# Minibinder edits against a Paenibacillus FadR/GntR family transcriptional regulator

Target sequence: MRAKEMEQLRMEHKLLSYLEKYDTPVGATTLVLVLGKEFGLSQASIGRKLMEFDALGYTESKGRKGRLLAPPGKDRLTDIKRQLNQWRDQSNLLDALNVSDEDSLLDMLIARRALERETAWLAASKASGQTIQELWHSIEAQEEVIADGRVPIEEDREFHERIAVASGNRVLLHALRLVWGEGAHLPATALIRKAVGSELVVDHRQIVECIARHAPDEAASAMVTHINQLIEDVRIYFDKSKA

Starting binder, 76 residues: MEEEEEEEEKEEKKRELERKLKSLEFSMKIARNAEKFWKNDGGSPQELAEIEEFIRYLRKRIRKVRRKLKEYEEEE

Backbone model:
């Protein structure tokens, strides 16, 4: 949501909420006192907004006494509250994905384990021959990066994302995309794995083998084992750092 | 009451930036440890170059977030 659109919703929310609070008509002068400075609105601007609300049916004018909230305005207020709550929930989720210590990194990996168990299960049930071929190509790409002395950060993310796409479950896919995001924690996690001597492409091969055989329970178990190893790598890394 | 809501909104935005900064600093600590380990034990020049590029990226991100946070601290 653009900042201007959010500010507009917050202004409408406060205006309509103030009208809902009182059983008597509310004048524009009162609304200027309550809202004007916060949103930078003059009495003329608020008056124009109220005429817009009258035209939409949100408010009912009572002449010089001011306006009351009408039933369509109550519906609009409910819709605004729903929209604002959705944005708050989305913001809180994105904020929780800011990995800043061992515990939050482990929380993120535990969330991945729960989601990716299911994407592996579904991918094994549904993957086409072309998808399975693309997964093998991903393994080869990871092995090439490792052979070149590098850490396959993007290749690892792309591997897990391709499995999520193959699952056919759009909720799991988009939830995992938020978890992976553009956060700096993916390169940092890859450095942790390198520091403890972990080579996880072997686990990825096992997952693809299960998917290629269309063995959903085995694919899910292989993915859980893989992510449990990531969790253990993180714990080992931070135990050594404390020493 | 309206002043309290505005102050809460500003404080929430400040806390979001503080959490972002902590996340970037966490990644920087890990990247600097990796750089130190690699210089001491040796390794491929390509791997060290990637670590150093990541550190440069993090430094830019941290500077940007700190600049935004300074705006809120000057109001306090």
């Amino acid at each position: 949501m653009r900042a201007k659109e959010m500010e507009q919703l917050r202004m409408e929310h406060k205006l309509l909420s103030y009208l809902e609070k009182y059983d008597t008509p509310v004048g524009a002068t009162t609304l200027v006192l309550v809202l004007g400075k916060e949103f930078g609105l003059s009495q003329a601007s608020i008056g124009r907004k109220l005429m817009e609300f009258d035209a939409l049916g949100y408010t009912e004018s009572k002449g010089r006494k001011g306006r009351l909230l009408a039933p369509p305005g109550k519906d609009r207020l409910t819709d605004i509250k729903r929209q604002l709550n959705q944005w708050r929930d989305q913001s809180n989720l994105l904020d929780a994905l800011n990995v800043s210590d061992e515990d939050s990194l482990l929380d993120m990996l535990i969330a991945r384990r729960a989601l990716e168990r299911e994407t592996a299960w579904l991918a094994a049930s549904k993957a086409s021959g072309q998808t399975i071929q693309e997964l093998w190509h991903s393994i080869e790409a990871q092995e090439e990066v490792i052979a070149d002395g590098r850490v396959p950060i993007e290749e690892d993310r792309e591997f897990h994302e391709r499995i999520a796409v193959a699952s056919g479950n759009r909720v799991l896919l988009h939830a995992l995309r938020l978890v992976w995001g553009e956060g700096a924690h993916l390169p940092a996690t890859a450095l942790i794995r390198k520091a403890v001597g972990s080579e996880l492409v072997v686990d990825h091969r096992q997952i693809v083998e299960c998917i290629a055989r269309h063995a959903p329970d085995e694919a899910a178990s292989a993915m859980v084992t893989h992510i449990n190893q990531l969790i253990e790598d993180v714990r080992i890394y931070f135990d050594k750092s404390k020493a | 009451m309206e002043e309290e809501e505005e102050e809460e909104e500003k404080e929430e935005k400040k806390r979001e930036l503080e959490r972002k900064l902590k996340s970037l600093e966490f990644s920087m600590k890990i990247a600097r440890n990796a750089e130190k380990f690699w210089k001491n034990d040796g390794g491929s020049p390509q791997e060290l170059a990637e670590i150093e590029e990541f550190i440069r990226y993090l430094r830019k991100r941290i500077r940007k977030v700190r600049r935004k946070l300074k705006e809120y601290e000057e109001e306090e």

Every structure and binding outcome described here came from computation, with no experimental measurement behind it.

## Round 1: Glu2Lys + Phe26Ala

The edited binder ranked far lower than the starting design, which remained the template, the best design so far. The model could no longer place it confidently. Binder Phe26 had rested against target Val99, Ser100, Asp101, Leu105 and Phe238, whereas Glu2 only grazed the target. Losing the ring was the likelier cause, though it was not tested alone.

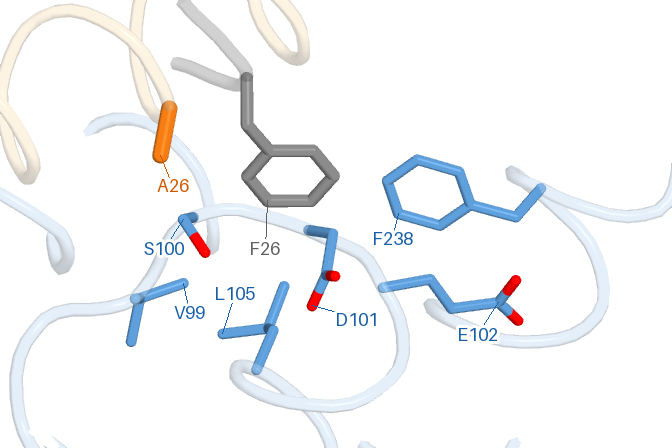
Phe26Ala beside target Val99, Leu105 and Phe238, with the old side chain gray, the new one orange and target residues blue. These views use one predicted model apiece and draw its polar contacts as dashes; a bond that most other predictions lack is treated as absent in the text.

## Round 2: Arg19Lys + Trp38Ala

Predicted affinity was about the same, and the template stayed. Binder Lys19 kept arginine's salt bridge to target Asp95, suggesting that either positive side chain could serve. Ala38 gave up tryptophan's contact with target Lys194 at no evident net cost.

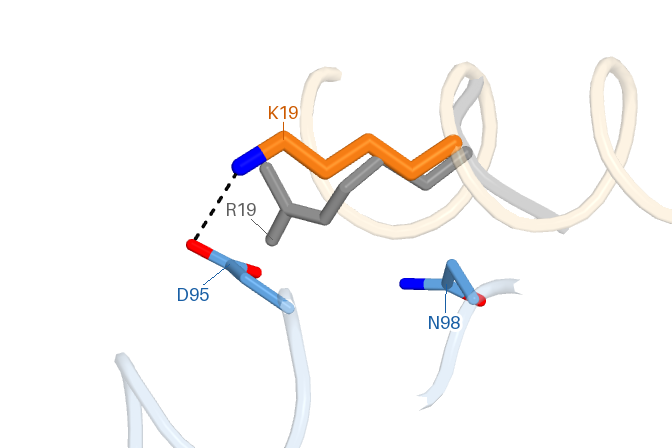
Arg19Lys near target Asp95 and Asn98, with the old binder laid onto the new pose.

## Round 3: Glu5His + Ile30Leu

This pair was computed to be strongly unfavorable and was dropped. No reliable binding pose emerged. Binder Glu5 had lacked a lasting contact, but Ile30 had nestled against target Ala188, Ile192 and Tyr237. Leucine is equally hydrophobic but branches farther from the backbone, so shape may have mattered.

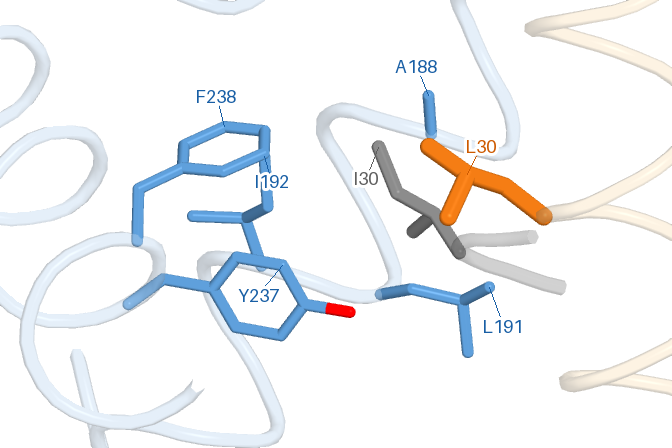
Ile30Leu among target Ala188, Ile192 and Tyr237.

## Round 4: Glu9Phe + Lys20Leu + Phe26Asn

By the model, this variant was much less likely to bind, and it was discarded. Its placement became uncertain. The edits removed binder Glu9's salt bridge to target Arg10, replaced a lysine that brushed target Asn98, and put a small polar amide where Phe26 had covered hydrophobic surface. The last change plausibly mattered most.

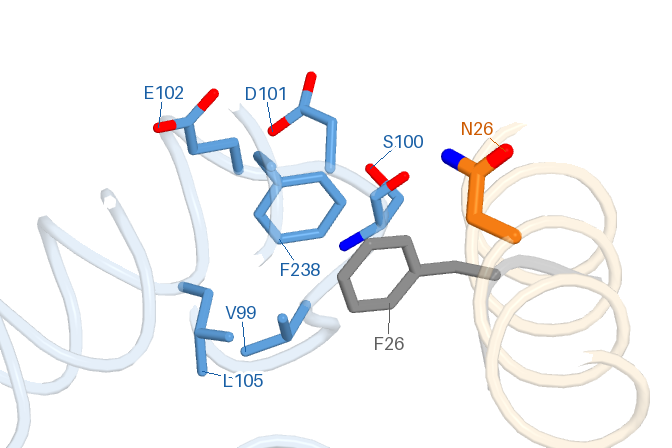
Phe26Asn near target Val99 and Phe238, with the variant laid onto the earlier design's pose.

## Round 5: Arg19Val + Ala31Val

The design ranked lower, leaving the template unchanged. Binder Val19 touched target Asn98 but could not form a salt bridge with Asp95. Val31 met target Leu191 more fully than alanine had, while binder Ile30 and Phe54 reached target Phe238 and Ile153, respectively. The lost charge pair may have outweighed this extra packing.

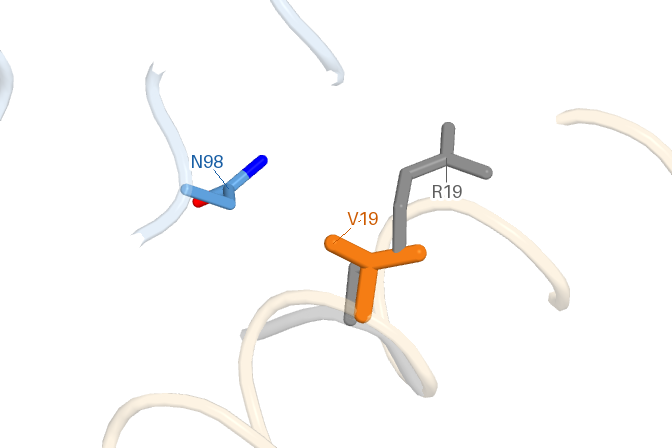
Arg19Val beside target Asn98, with the old binder laid onto the new pose.

## Round 6: Phe26Ile + Ala31Leu + Leu58Met

Predicted affinity was far lower, and none of these edits was kept. The model found no convincing arrangement of the complex. Binder Ala31 and Leu58 had only skimmed target Leu191 and Ala184. Isoleucine kept position 26 hydrophobic but lacked a broad, flat ring, a possible explanation alongside crowding by Leu31.

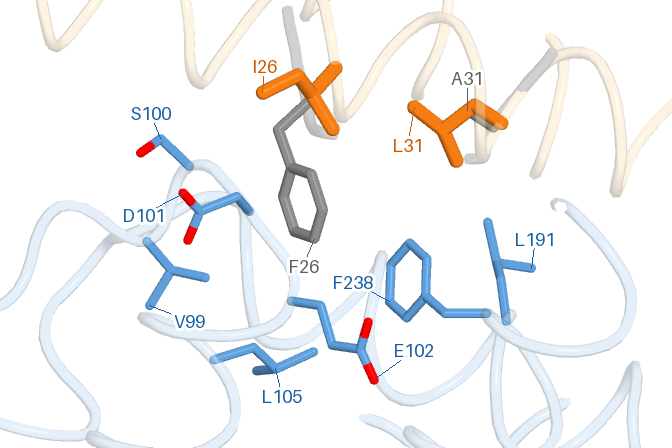
Phe26Ile + Ala31Leu near target Val99, Leu191 and Phe238, with the variant laid onto the earlier design's pose.

## Round 7: Met1Ala + Glu16Gly

The ranking hardly moved, so the template stood. Binder Ala1 picked up a contact with target Leu41, and Gly16 lost glutamate's glancing approach to target Asp95. Both positions appeared peripheral.

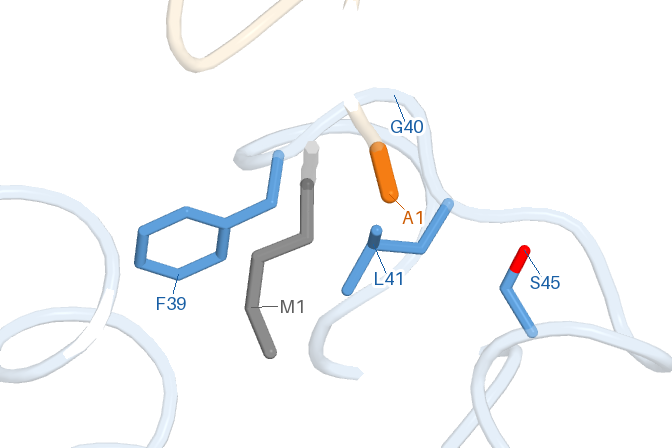
Met1Ala near target Phe39 and Leu41, with the old binder laid onto the new pose.

## Round 8: Ser27Phe + Gln46Gly

The model judged this design more likely to bind, and it became the template. On the binder's first helix, Ser27 had hydrogen-bonded to the backbone of target Ala184. Phe27 instead lay across target Val99, Ala184, His185 and Ala188, probably burying a largely nonpolar patch that serine was too small to cover.

On the second helix, Gly46 largely withdrew from target Arg150, while binder Ser44 gained a hydrogen bond to the backbone of target Gly149. Either edit could have contributed.

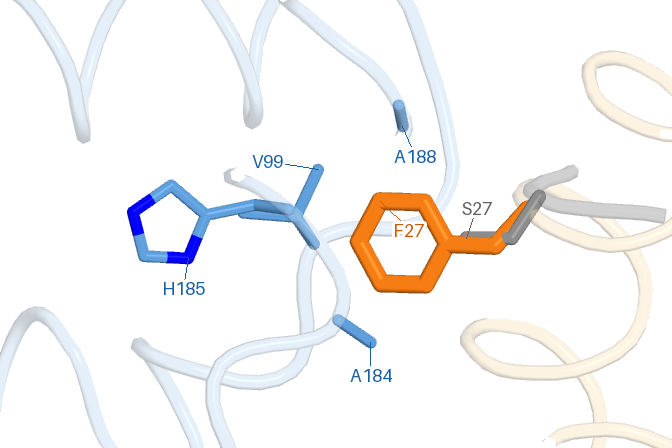
Ser27Phe against target Val99, Ala184, His185 and Ala188.

## Round 9: Glu2Asp + Glu6Gln + Glu16Gly

These edits were computed to be roughly neutral and were not adopted. Binder Gln6 replaced a like-charge approach to target Glu38 with a packing contact, Asp2 still grazed target Val34, and Gly16 again made no lasting contact. Relieving a possible repulsion this far from the core brought no clear benefit.

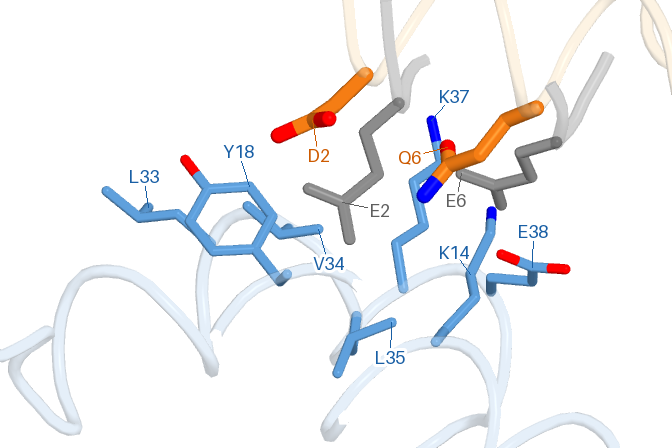
Glu2Asp + Glu6Gln near target Lys14, Val34 and Glu38.

## Round 10: Ala34Leu + Glu47Tyr

Predicted affinity was higher, making this the new template. Binder Leu34 kept alanine's contact with target Leu191 and extended to Tyr237. Where binder Glu47 had touched target Val151, Tyr47 also lay against Leu191 and Lys194, hydrogen-bonded to Leu191's backbone, and made a backbone-to-backbone bond with Gly149. Tyrosine's ring and hydroxyl seemed suited to this mixed surface, although the two edits were not separated.

Meanwhile, binder Ile30 traded target Ala188 for Tyr237 and Phe238. Binder Glu50 gained packing against target Val151 but lost its hydrogen bond to that residue's backbone.

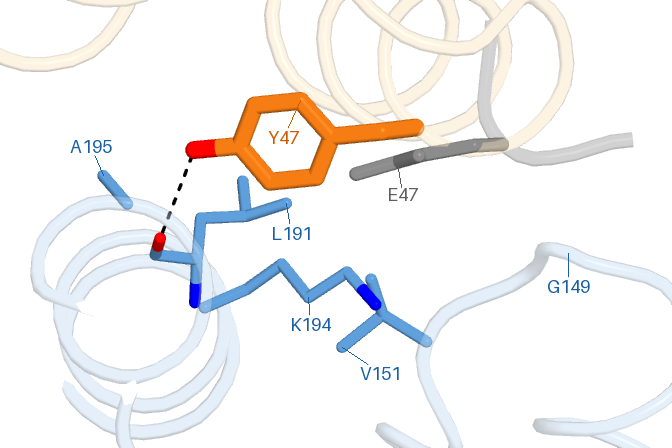
Glu47Tyr among target Gly149, Val151, Leu191 and Lys194.

## Round 11: Arg19Gln + Ile30Leu + Asn33Ala

The combination was computed to be unfavorable and was set aside. Binder Gln19 lost the salt bridge to target Asp95, and Ala33 lost the hydrogen bond to target Tyr237. Leu30 held target Ile192 and Tyr237 but missed Phe238, while binder Leu34 slipped off target Leu191. Both Leu30 variants had now ranked lower, though neither isolated that edit.

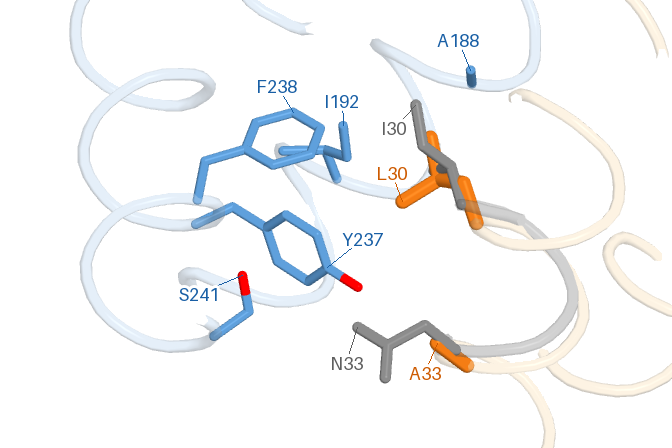
Ile30Leu + Asn33Ala near target Ile192, Tyr237 and Phe238.

## Round 12: Arg19Lys + Leu34Val

This variant was less likely to bind, by the model, and the template held. The pose shifted: binder Val34 kept target Tyr237 but exchanged Leu191 for Ala195, and binder Tyr57 lost its hydrogen bond to the backbone of target Glu182. Lys19 retained the salt bridge to target Asp95 and added a backbone hydrogen bond with Asn98. Since lysine had seemed tolerated in round 2, valine's shorter reach was the likelier problem.

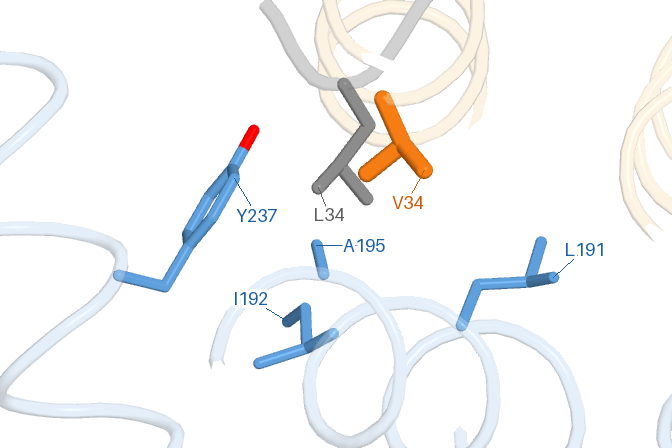
Leu34Val near target Leu191, Ala195 and Tyr237.

## Round 13: Glu4Arg + Phe37Met + Glu50Gln

The new sequence ranked higher and took over as the template. Binder positions 4 and 37 had lacked stable contacts. Arg4 now leaned on target Glu38 and hydrogen-bonded to its backbone, while Met37 brushed target Ala195 and Tyr237.

Binder Gln50 stayed against target Arg150 and Val151 and restored the hydrogen bond to Val151's backbone, perhaps because an amide can both donate and accept. Binder Leu34 also reached target Ile192, and Ser44 settled against target Gly149. No single edit could be credited.

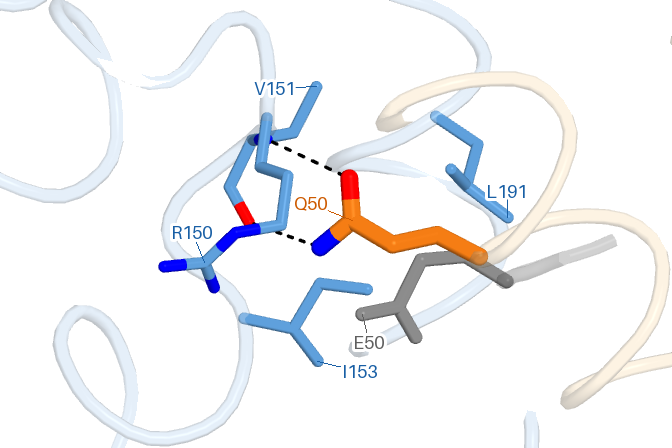
Glu50Gln beside target Arg150 and Val151.

## Round 14: Gln50Ile + Tyr57Trp

Predicted affinity fell, and the template was retained. Binder Ile50 left target Arg150 and Val151 for Leu191, while Trp57 touched target Ala184 instead of bonding to Glu182's backbone. Binder Leu34 also lost target Ile192. Nonpolar contacts had replaced backbone hydrogen bonds, apparently a poor trade here.

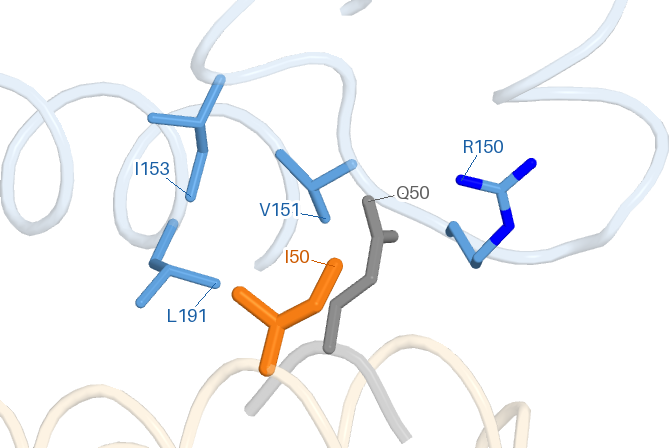
Gln50Ile near target Arg150, Val151 and Leu191.

## Round 15: Lys14Leu + Arg15His

The design ranked about level with the template, which stayed. Neither binder position engaged the target steadily, before or after. Elsewhere, binder Asn33 gained a hydrogen bond to target Ser241, and binder Glu5 approached the like-charged target Glu38, with no clear net effect.

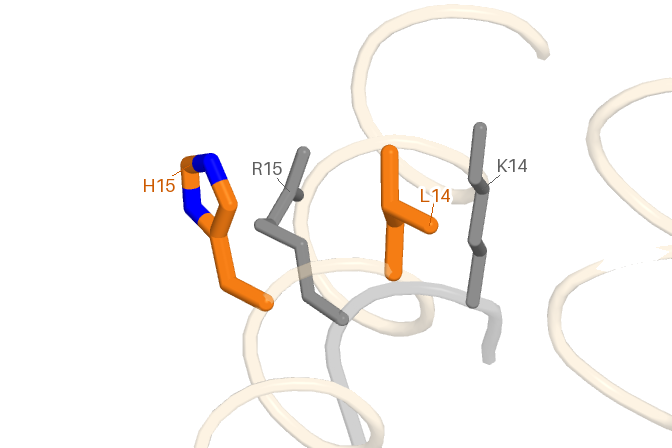
Lys14Leu + Arg15His, with no target residue close enough to be drawn.

## The final design

The best design came from round 13 and carried Glu4Arg + Ser27Phe + Ala34Leu + Phe37Met + Gln46Gly + Glu47Tyr + Glu50Gln. It ranked far higher than the start, with a confidently predicted interface.

Final sequence: MEEREEEEEKEEKKRELERKLKSLEFFMKIARNLEKMWKNDGGSPGYLAQIEEFIRYLRKRIRKVRRKLKEYEEEE

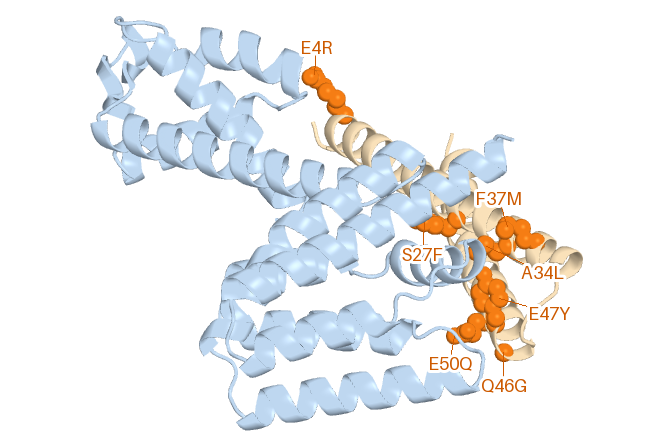
The whole final complex, with the target pale blue, the binder pale orange and side chains that differ from the start as orange spheres.

## What this target wants from a binder

The predictions favored a hydrophobic core with polar edges, though the grouped edits left each position's share uncertain. On the binder's first helix, that meant aromatic rings at 26 and 27, covering target Val99, Phe238 and Ala184 to Ala188. Ile30 and Leu34 continued the core across target Leu191, Ile192 and Tyr237. On the second helix, Tyr47, Ile51 and Phe54 gathered around target Leu191, although the latter two were never varied.

At the edges, the model favored arginine or lysine at binder position 19 for target Asp95. It also favored hydrogen-bonding side chains: binder Asn33 for target Tyr237, and Gln50 and Tyr57 for the backbones of target Val151 and Glu182. Binder Ser23 and Ser44 bonded to the backbones of target Val99 and Gly149 but went untested.

The predictions argued most strongly against replacing binder Phe26 with a smaller residue. They also discouraged leucine at 30, valine at 34, an uncharged residue at 19, and trading the edge hydrogen bonds for nonpolar packing.